# Nanobody variants against a chemoreceptor zinc-binding domain

An aspartate in a loop marked the site, beside a hydrophobic patch built largely from helical residues. The target was a chemoreceptor zinc-binding domain-containing protein from Thalassovita, and the binder was a nanobody. Every structure and binding outcome here came from computation, not experiment.

Target sequence: METGTAIALREELIQALRAHADWKQFLYDSARRRETDLPVAHIKSHSCCRFGAWMNALPPILRISRDAREVNRLHEEFHACAGAIAEMIVRGEFPQAHAALNGEEYNRLSVELERAVSRWHMAAA

Starting nanobody: QLQLVESGGGLVQAGGSMRLSCAASRNFFIYYMGWHRQAPGKQRELVAKIGRRGTDYADSVKGRFTISRDNTKNTVYLQMNSLKVEDTAVYYCAAFDLSDMQSFWGQGTQVTVSS

Structure prediction before any mutation:
């Protein structure tokens, strides 16, 4: 019988997949529309997003699991990368922001985070 | 779920004033909030937005409309003065919650300006 904690954990992991997949389109649209009023510090901080805040509130026993630690590391790196791109947009460096969004670092982190969150979701069953 | 609750709207004579309000149903980190409008037979257009660094207005409403925000209530206001018949539209509140990467839209409120 599945517990309410396990169901809630899986739901947060699914929302994290959606939210973090949407970052690429958000940054693309921001650059395309020349929307330079971006909160770079907020974007850089993995703790400011819903998923990061949720992970920080987890009981320590869950946070020390291999899956949780790997996701947390990748999530922090992902936000640092997204924040650097947001900084390019704020500075008006739109071609550089587009190139970075299609670049190796951003896309590697996006794929690795997706896979790590998906692994954790499967393990939480 | 986050909901945007619009209030205000209705019928007003040209030259009159009206205040629209939009409140979020719960606390969350709001990247920006704003108002759009859609007149009959026209595309939806941005009217005003309030973000981290200030406000922005459509040229057609500058000097007549004022957007403001009460961060303690997660509420945005649109004060509309010197209303014209061409301001007649459905006004939609919009918010973008960067912490969850989701946009939210209100159901809209009708503003009708009669001559």

Numbering ran sequentially along each chain, without an antibody scheme. The nanobody's CDR1 and CDR2 met the target loop around Asp37, while CDR3 covered the target's Trp23 and Phe26 and reached its Arg18 and Arg50. All mutations were in the nanobody, and each mutant was compared with the parent sequence, the best design up to that point.

## Tryptophan in place of Arg53, tyrosine in place of Phe96

Tryptophan at 53 with tyrosine at 96 lowered predicted affinity. Arg53 had lain against target Asp37, and Phe96 against target Phe26. The mutant could not be placed reliably, and neither mutation could be blamed individually.

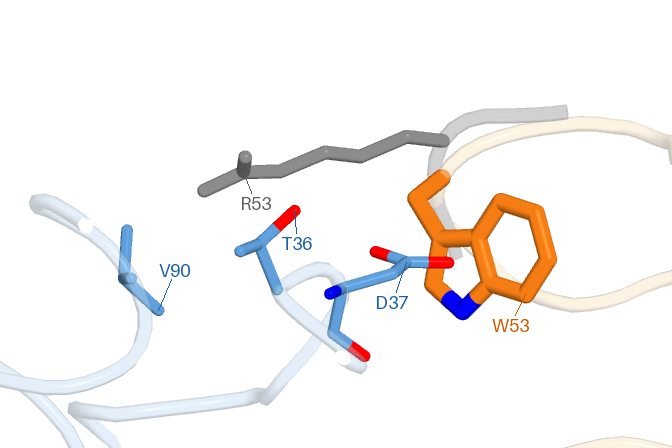
Tryptophan (orange) in place of Arg53 (gray), overlaid on the parent pose, with target Thr36, Asp37 and Val90 (blue). These views use one predicted model apiece and draw its polar contacts as dashes; only those that persist from model to model count as bonds in the text.

## Lysine in place of Arg52

Lysine at 52 was predicted to weaken binding greatly. Arg52 had rested on target Pro39 and made a backbone hydrogen bond to Asp37. No dependable pose emerged, suggesting that positive charge alone could not replace arginine in this background.

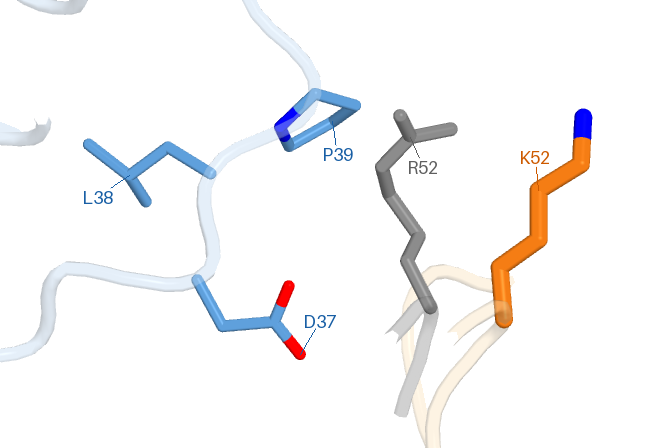
Lysine in place of Arg52, overlaid on the parent pose beside target Asp37, Leu38 and Pro39.

## Threonine in place of Arg53

With threonine at 53, the modelled interaction became much weaker. The mutant's placement was uncertain, but a short, branched side chain probably could not reproduce arginine's packing along target Asp37.

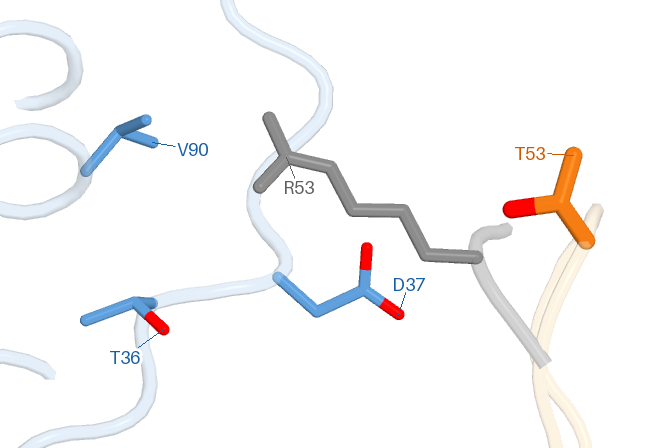
Threonine in place of Arg53, overlaid on the parent pose near target Thr36, Asp37 and Val90.

## Arginine in place of Phe29

Arginine at 29 made predicted affinity fall sharply. Phe29 had leaned on target His42, a contact between rings that a flexible, charged chain may imitate poorly. No convincing complex was obtained.

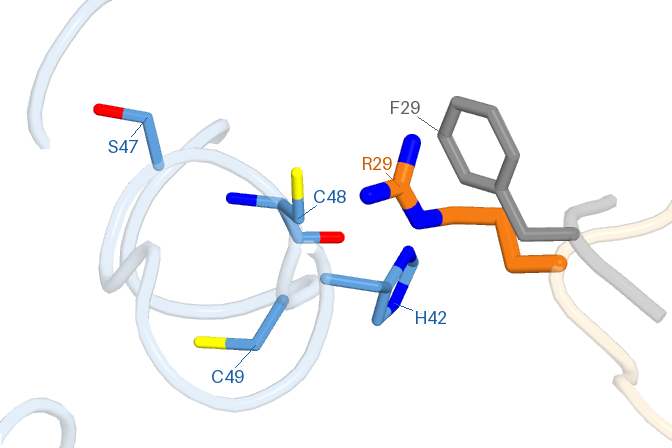
Arginine in place of Phe29, overlaid on the parent pose near target His42, Cys48 and Cys49.

## Phenylalanine in place of Leu98

Phenylalanine at 98 greatly weakened the modelled interaction. Leu98 had nestled among target Trp23, Phe26, Pro39 and Ile43. The rigid ring was perhaps too large for that space, though there was no trustworthy pose to confirm it.

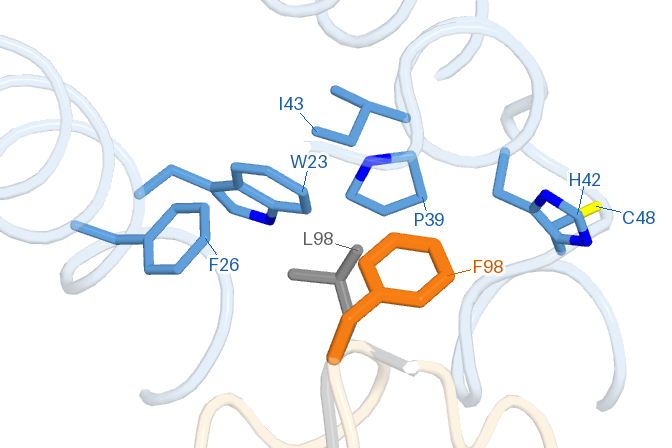
Phenylalanine in place of Leu98, with target Trp23, Phe26, Pro39 and Ile43.

## Tyrosine in place of Arg52, isoleucine in place of Phe96

Combining tyrosine at 52 with isoleucine at 96 was predicted to weaken binding. The original residues had touched the target at Asp37 and Pro39, and at Phe26, respectively. With the new geometry unresolved, contacts could not explain the loss.

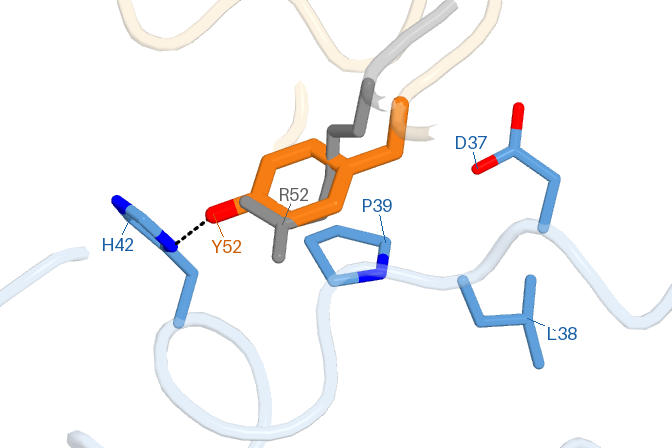
Tyrosine in place of Arg52, with target Asp37, Leu38, Pro39 and His42.

## Valine in place of Tyr31, isoleucine in place of Met101

With valine at 31 and isoleucine at 101, predicted affinity dropped steeply. Tyr31 had spanned target Phe26 and the loop from Asp37 to Pro39, hydrogen-bonding to the Asp37 backbone. Met101 had stretched along the target helix over Ala19, Asp22, Trp23 and Phe26. Either branched replacement may have lacked the reach, but the mutant found no clear binding mode.

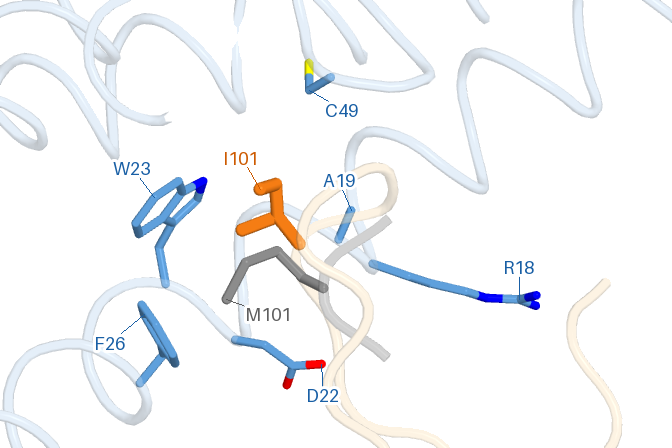
Isoleucine in place of Met101, with target Ala19, Asp22, Trp23 and Phe26.

## Leucine in place of Phe96

Leucine at 96 left predicted affinity about the same. It still touched target Phe26, so an aromatic ring seemed unnecessary here. Elsewhere, Leu98 lost contact with target Trp23, and Asp100 lost its salt bridge and backbone hydrogen bond to target Arg18. The mutation was not kept.

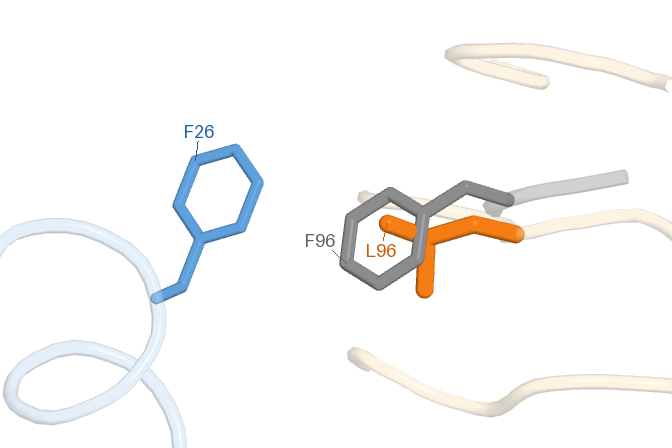
Leucine in place of Phe96, beside target Phe26.

## Arginine in place of Gly51

Arginine at 51 was predicted to strengthen binding greatly. Glycine, having no side chain, had only grazed target Asp37, whereas arginine formed a salt bridge with it. The gain probably came from pairing that carboxylate without sacrificing an existing side chain. This mutant became the parent sequence.

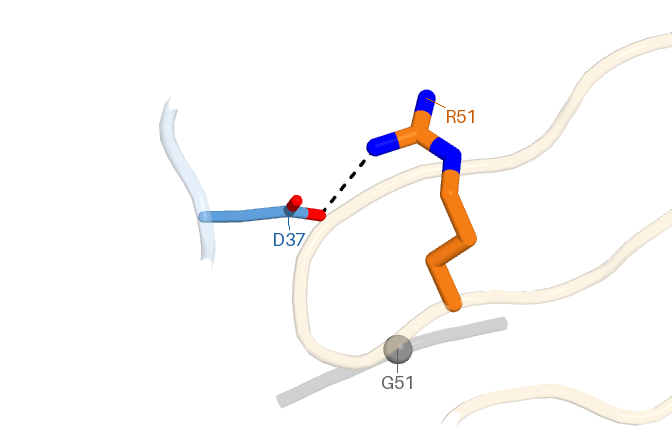
Arginine in place of Gly51, beside target Asp37.

## Proline in place of Phe96

Proline at 96 made the modelled interaction far weaker. Phenylalanine and leucine had both reached target Phe26, but this mutant could not be positioned with confidence. Proline restricts the backbone and lacks an amide hydrogen, so it may have distorted the base of CDR3.

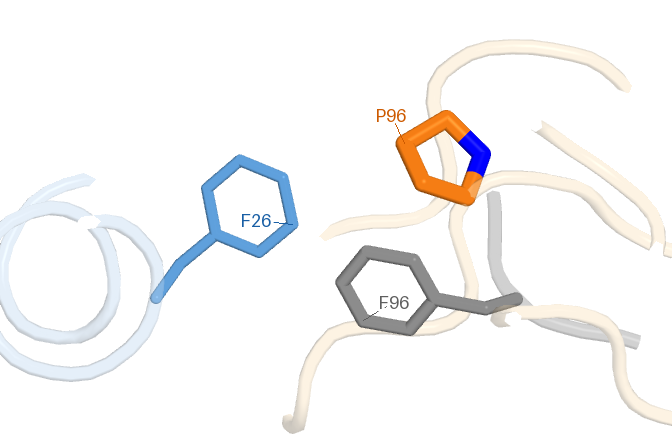
Proline in place of Phe96, beside target Phe26.

## Arginine in place of Phe29, serine in place of Arg53

Arginine at 29 together with serine at 53 cut predicted affinity severely. In the parent sequence, Phe29 had covered target Pro39 and His42, and Arg53 had flanked target Asp37. No reliable pose resulted. Both positions had been sensitive to single mutations, so either could have contributed.

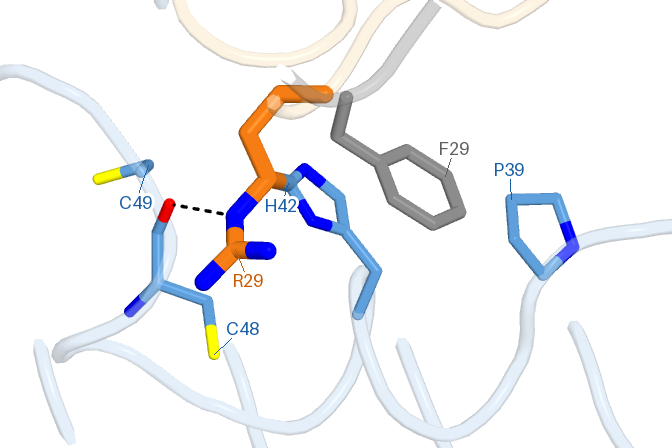
Arginine in place of Phe29, with target Pro39, His42, Cys48 and Cys49.

## Tyrosine in place of Asp100, aspartate in place of Gln102

Tyrosine at 100 with aspartate at 102 left the modelled interaction essentially unchanged. Tyr100 gave up salt bridges to target Arg18 and Arg50, but retained the backbone hydrogen bond to the former and packing against the latter. Asp102 formed a salt bridge with target Arg18, which glutamine had scarcely reached. Loss and gain may have cancelled, and neither mutation was carried forward.

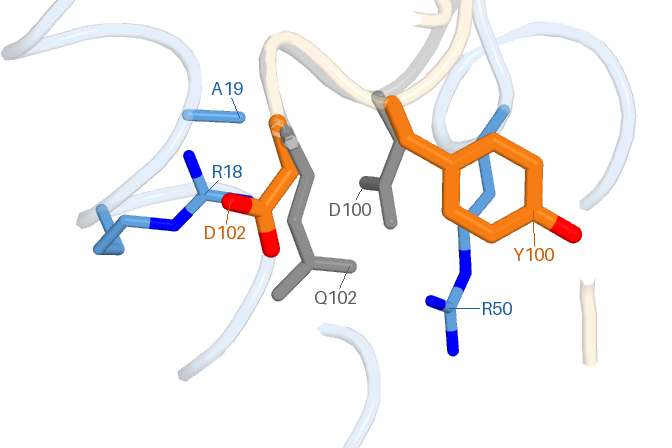
Tyrosine in place of Asp100 and aspartate in place of Gln102, with target Arg18, Ala19 and Arg50.

## Lysine in place of Arg52, aspartate in place of Leu98

With lysine at 52 and aspartate at 98, predicted affinity plunged. Arg52 had hydrogen-bonded to the target backbone at Asp37 and Leu38, while Leu98 had occupied the hydrophobic patch. Burying a carboxylate there would probably be costly, but the pose was uncertain and the two effects could not be separated.

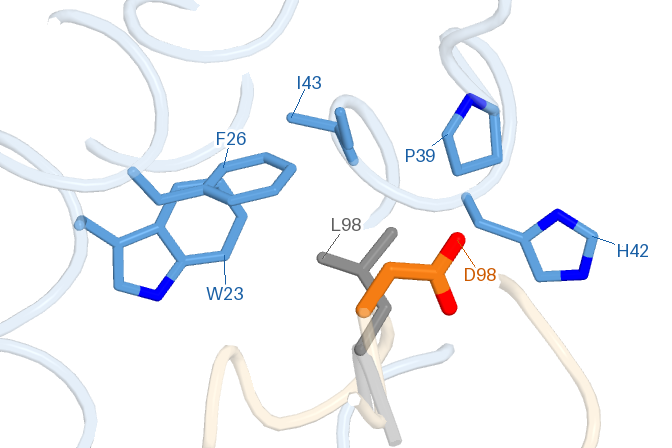
Aspartate in place of Leu98, with target Trp23, Phe26, Pro39, His42 and Ile43.

## Phenylalanine in place of Tyr31, histidine in place of Arg51

Phenylalanine at 31 plus histidine at 51 was predicted to weaken binding greatly. Phe31, lacking the hydroxyl, lost the hydrogen bond to target Asp37, along with the Pro39 contact. His51 merely brushed Asp37, and Leu98 slipped off target Ile43. The nanobody's Arg52 picked up a salt bridge to Asp37, apparently too little compensation.

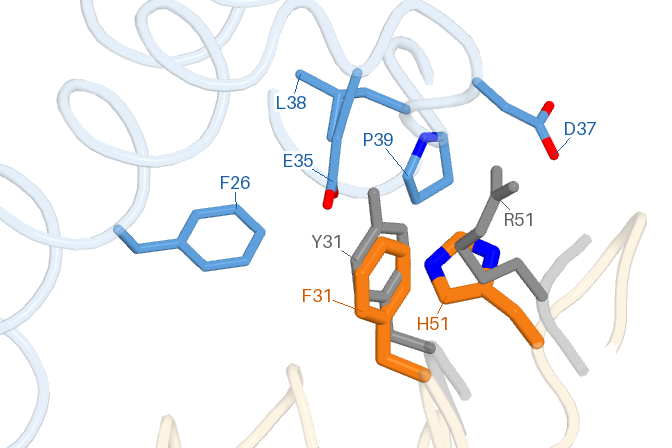
Phenylalanine in place of Tyr31 and histidine in place of Arg51, with target Phe26, Glu35, Asp37, Leu38 and Pro39.

## Lysine in place of Arg52, asparagine in place of Asp100

When lysine at 52 was paired with asparagine at 100, predicted affinity rose. Lys52 gave up arginine's hold on the target loop. Asn100 lost the salt bridges but kept its backbone hydrogen bond to target Arg18 and its packing against target Arg50. Meanwhile, Arg51 gained contact with target Glu35, and Gly54 made a backbone hydrogen bond to target Asp37.

Lysine alone had fared badly in the starting design, so Arg51 may have made Arg52 dispensable. Neither mutation could be credited separately, and both entered the parent sequence.

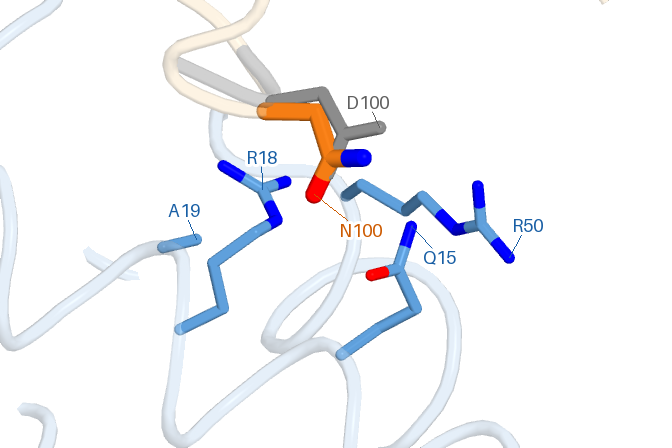
Asparagine in place of Asp100, with target Gln15, Arg18, Ala19 and Arg50.

## Arginine in place of Phe29, in the Lys52 and Asn100 background

Arginine at 29 weakened the modelled interaction in this background too. Where phenylalanine had rested against target Pro39 and His42, arginine made no lasting contact, supporting the idea that this surface preferred a nonpolar ring.

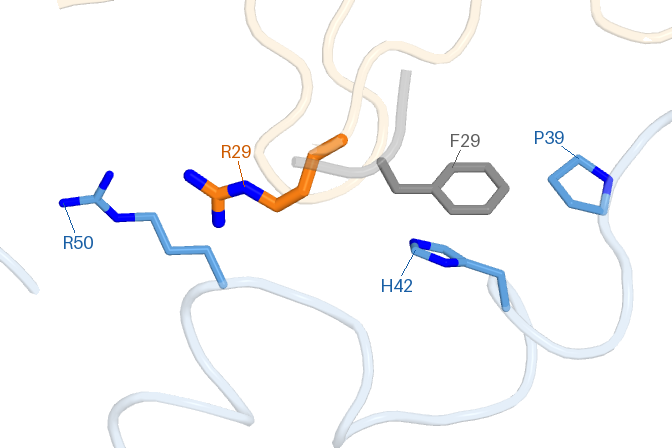
Arginine in place of Phe29, with target Pro39, His42 and Arg50.

## Arginine in place of Gly54, leucine in place of Phe96

Arginine at 54 with leucine at 96 sharply reduced predicted affinity. Arg54 traded glycine's backbone hydrogen bond to target Asp37 for a salt bridge, touched Glu35 and hydrogen-bonded to the target backbone at Arg34. However, Leu96 no longer held target Phe26, Tyr31 lost its hydrogen bond to Glu35 and its packing against Leu38, and Arg51 left Glu35. The added arginine may have displaced its neighbours, although it was never tested alone.

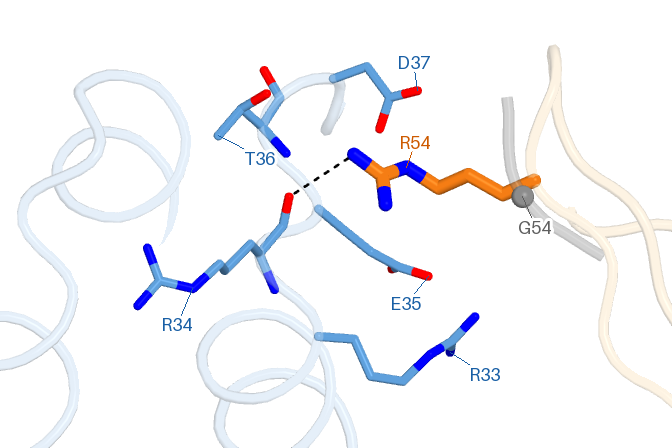
Arginine in place of Gly54, with the parent overlaid on the new pose beside target Arg34, Glu35 and Asp37.

## The preferred design and what the target favored

The best design carried arginine in place of Gly51, lysine in place of Arg52 and asparagine in place of Asp100. Its predicted binding was far stronger than that of the starting nanobody, and its interface was modelled with moderate confidence.

Final nanobody: QLQLVESGGGLVQAGGSMRLSCAASRNFFIYYMGWHRQAPGKQRELVAKIRKRGTDYADSVKGRFTISRDNTKNTVYLQMNSLKVEDTAVYYCAAFDLSNMQSFWGQGTQVTVSS

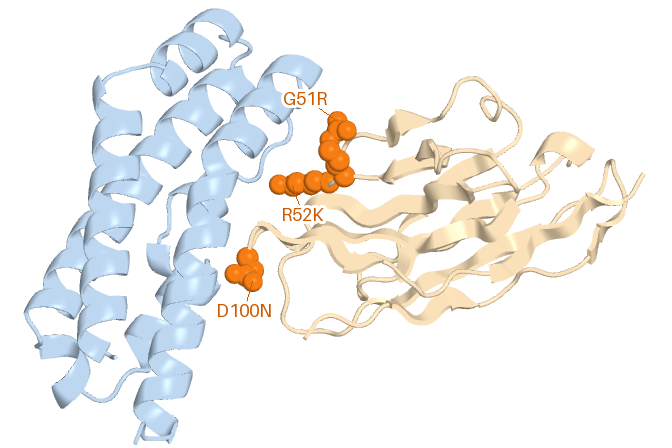
The final complex, with the target pale blue, the nanobody pale orange and the changed side chains as orange spheres.

At the target's acidic loop, the predictions favored long, basic side chains: Arg51 and Arg53 against Asp37, with Lys49 paired to Glu35 despite lying near target Arg33. Over the hydrophobic surface they favored Phe29, Tyr31, Leu98 and Met101, plus phenylalanine at 96, where leucine was tolerated as a single mutation. Ser99 and Asn100 supplied backbone hydrogen bonds to target Arg50 and Arg18, and position 100 did not appear to need a negative charge.

The predictions argued against arginine at 29, short polar residues at 53, proline at 96, and extra bulk or, probably, charge at 98. They also favored, less certainly, leaving glycine at 54, where new contacts had been accompanied by the loss of established ones.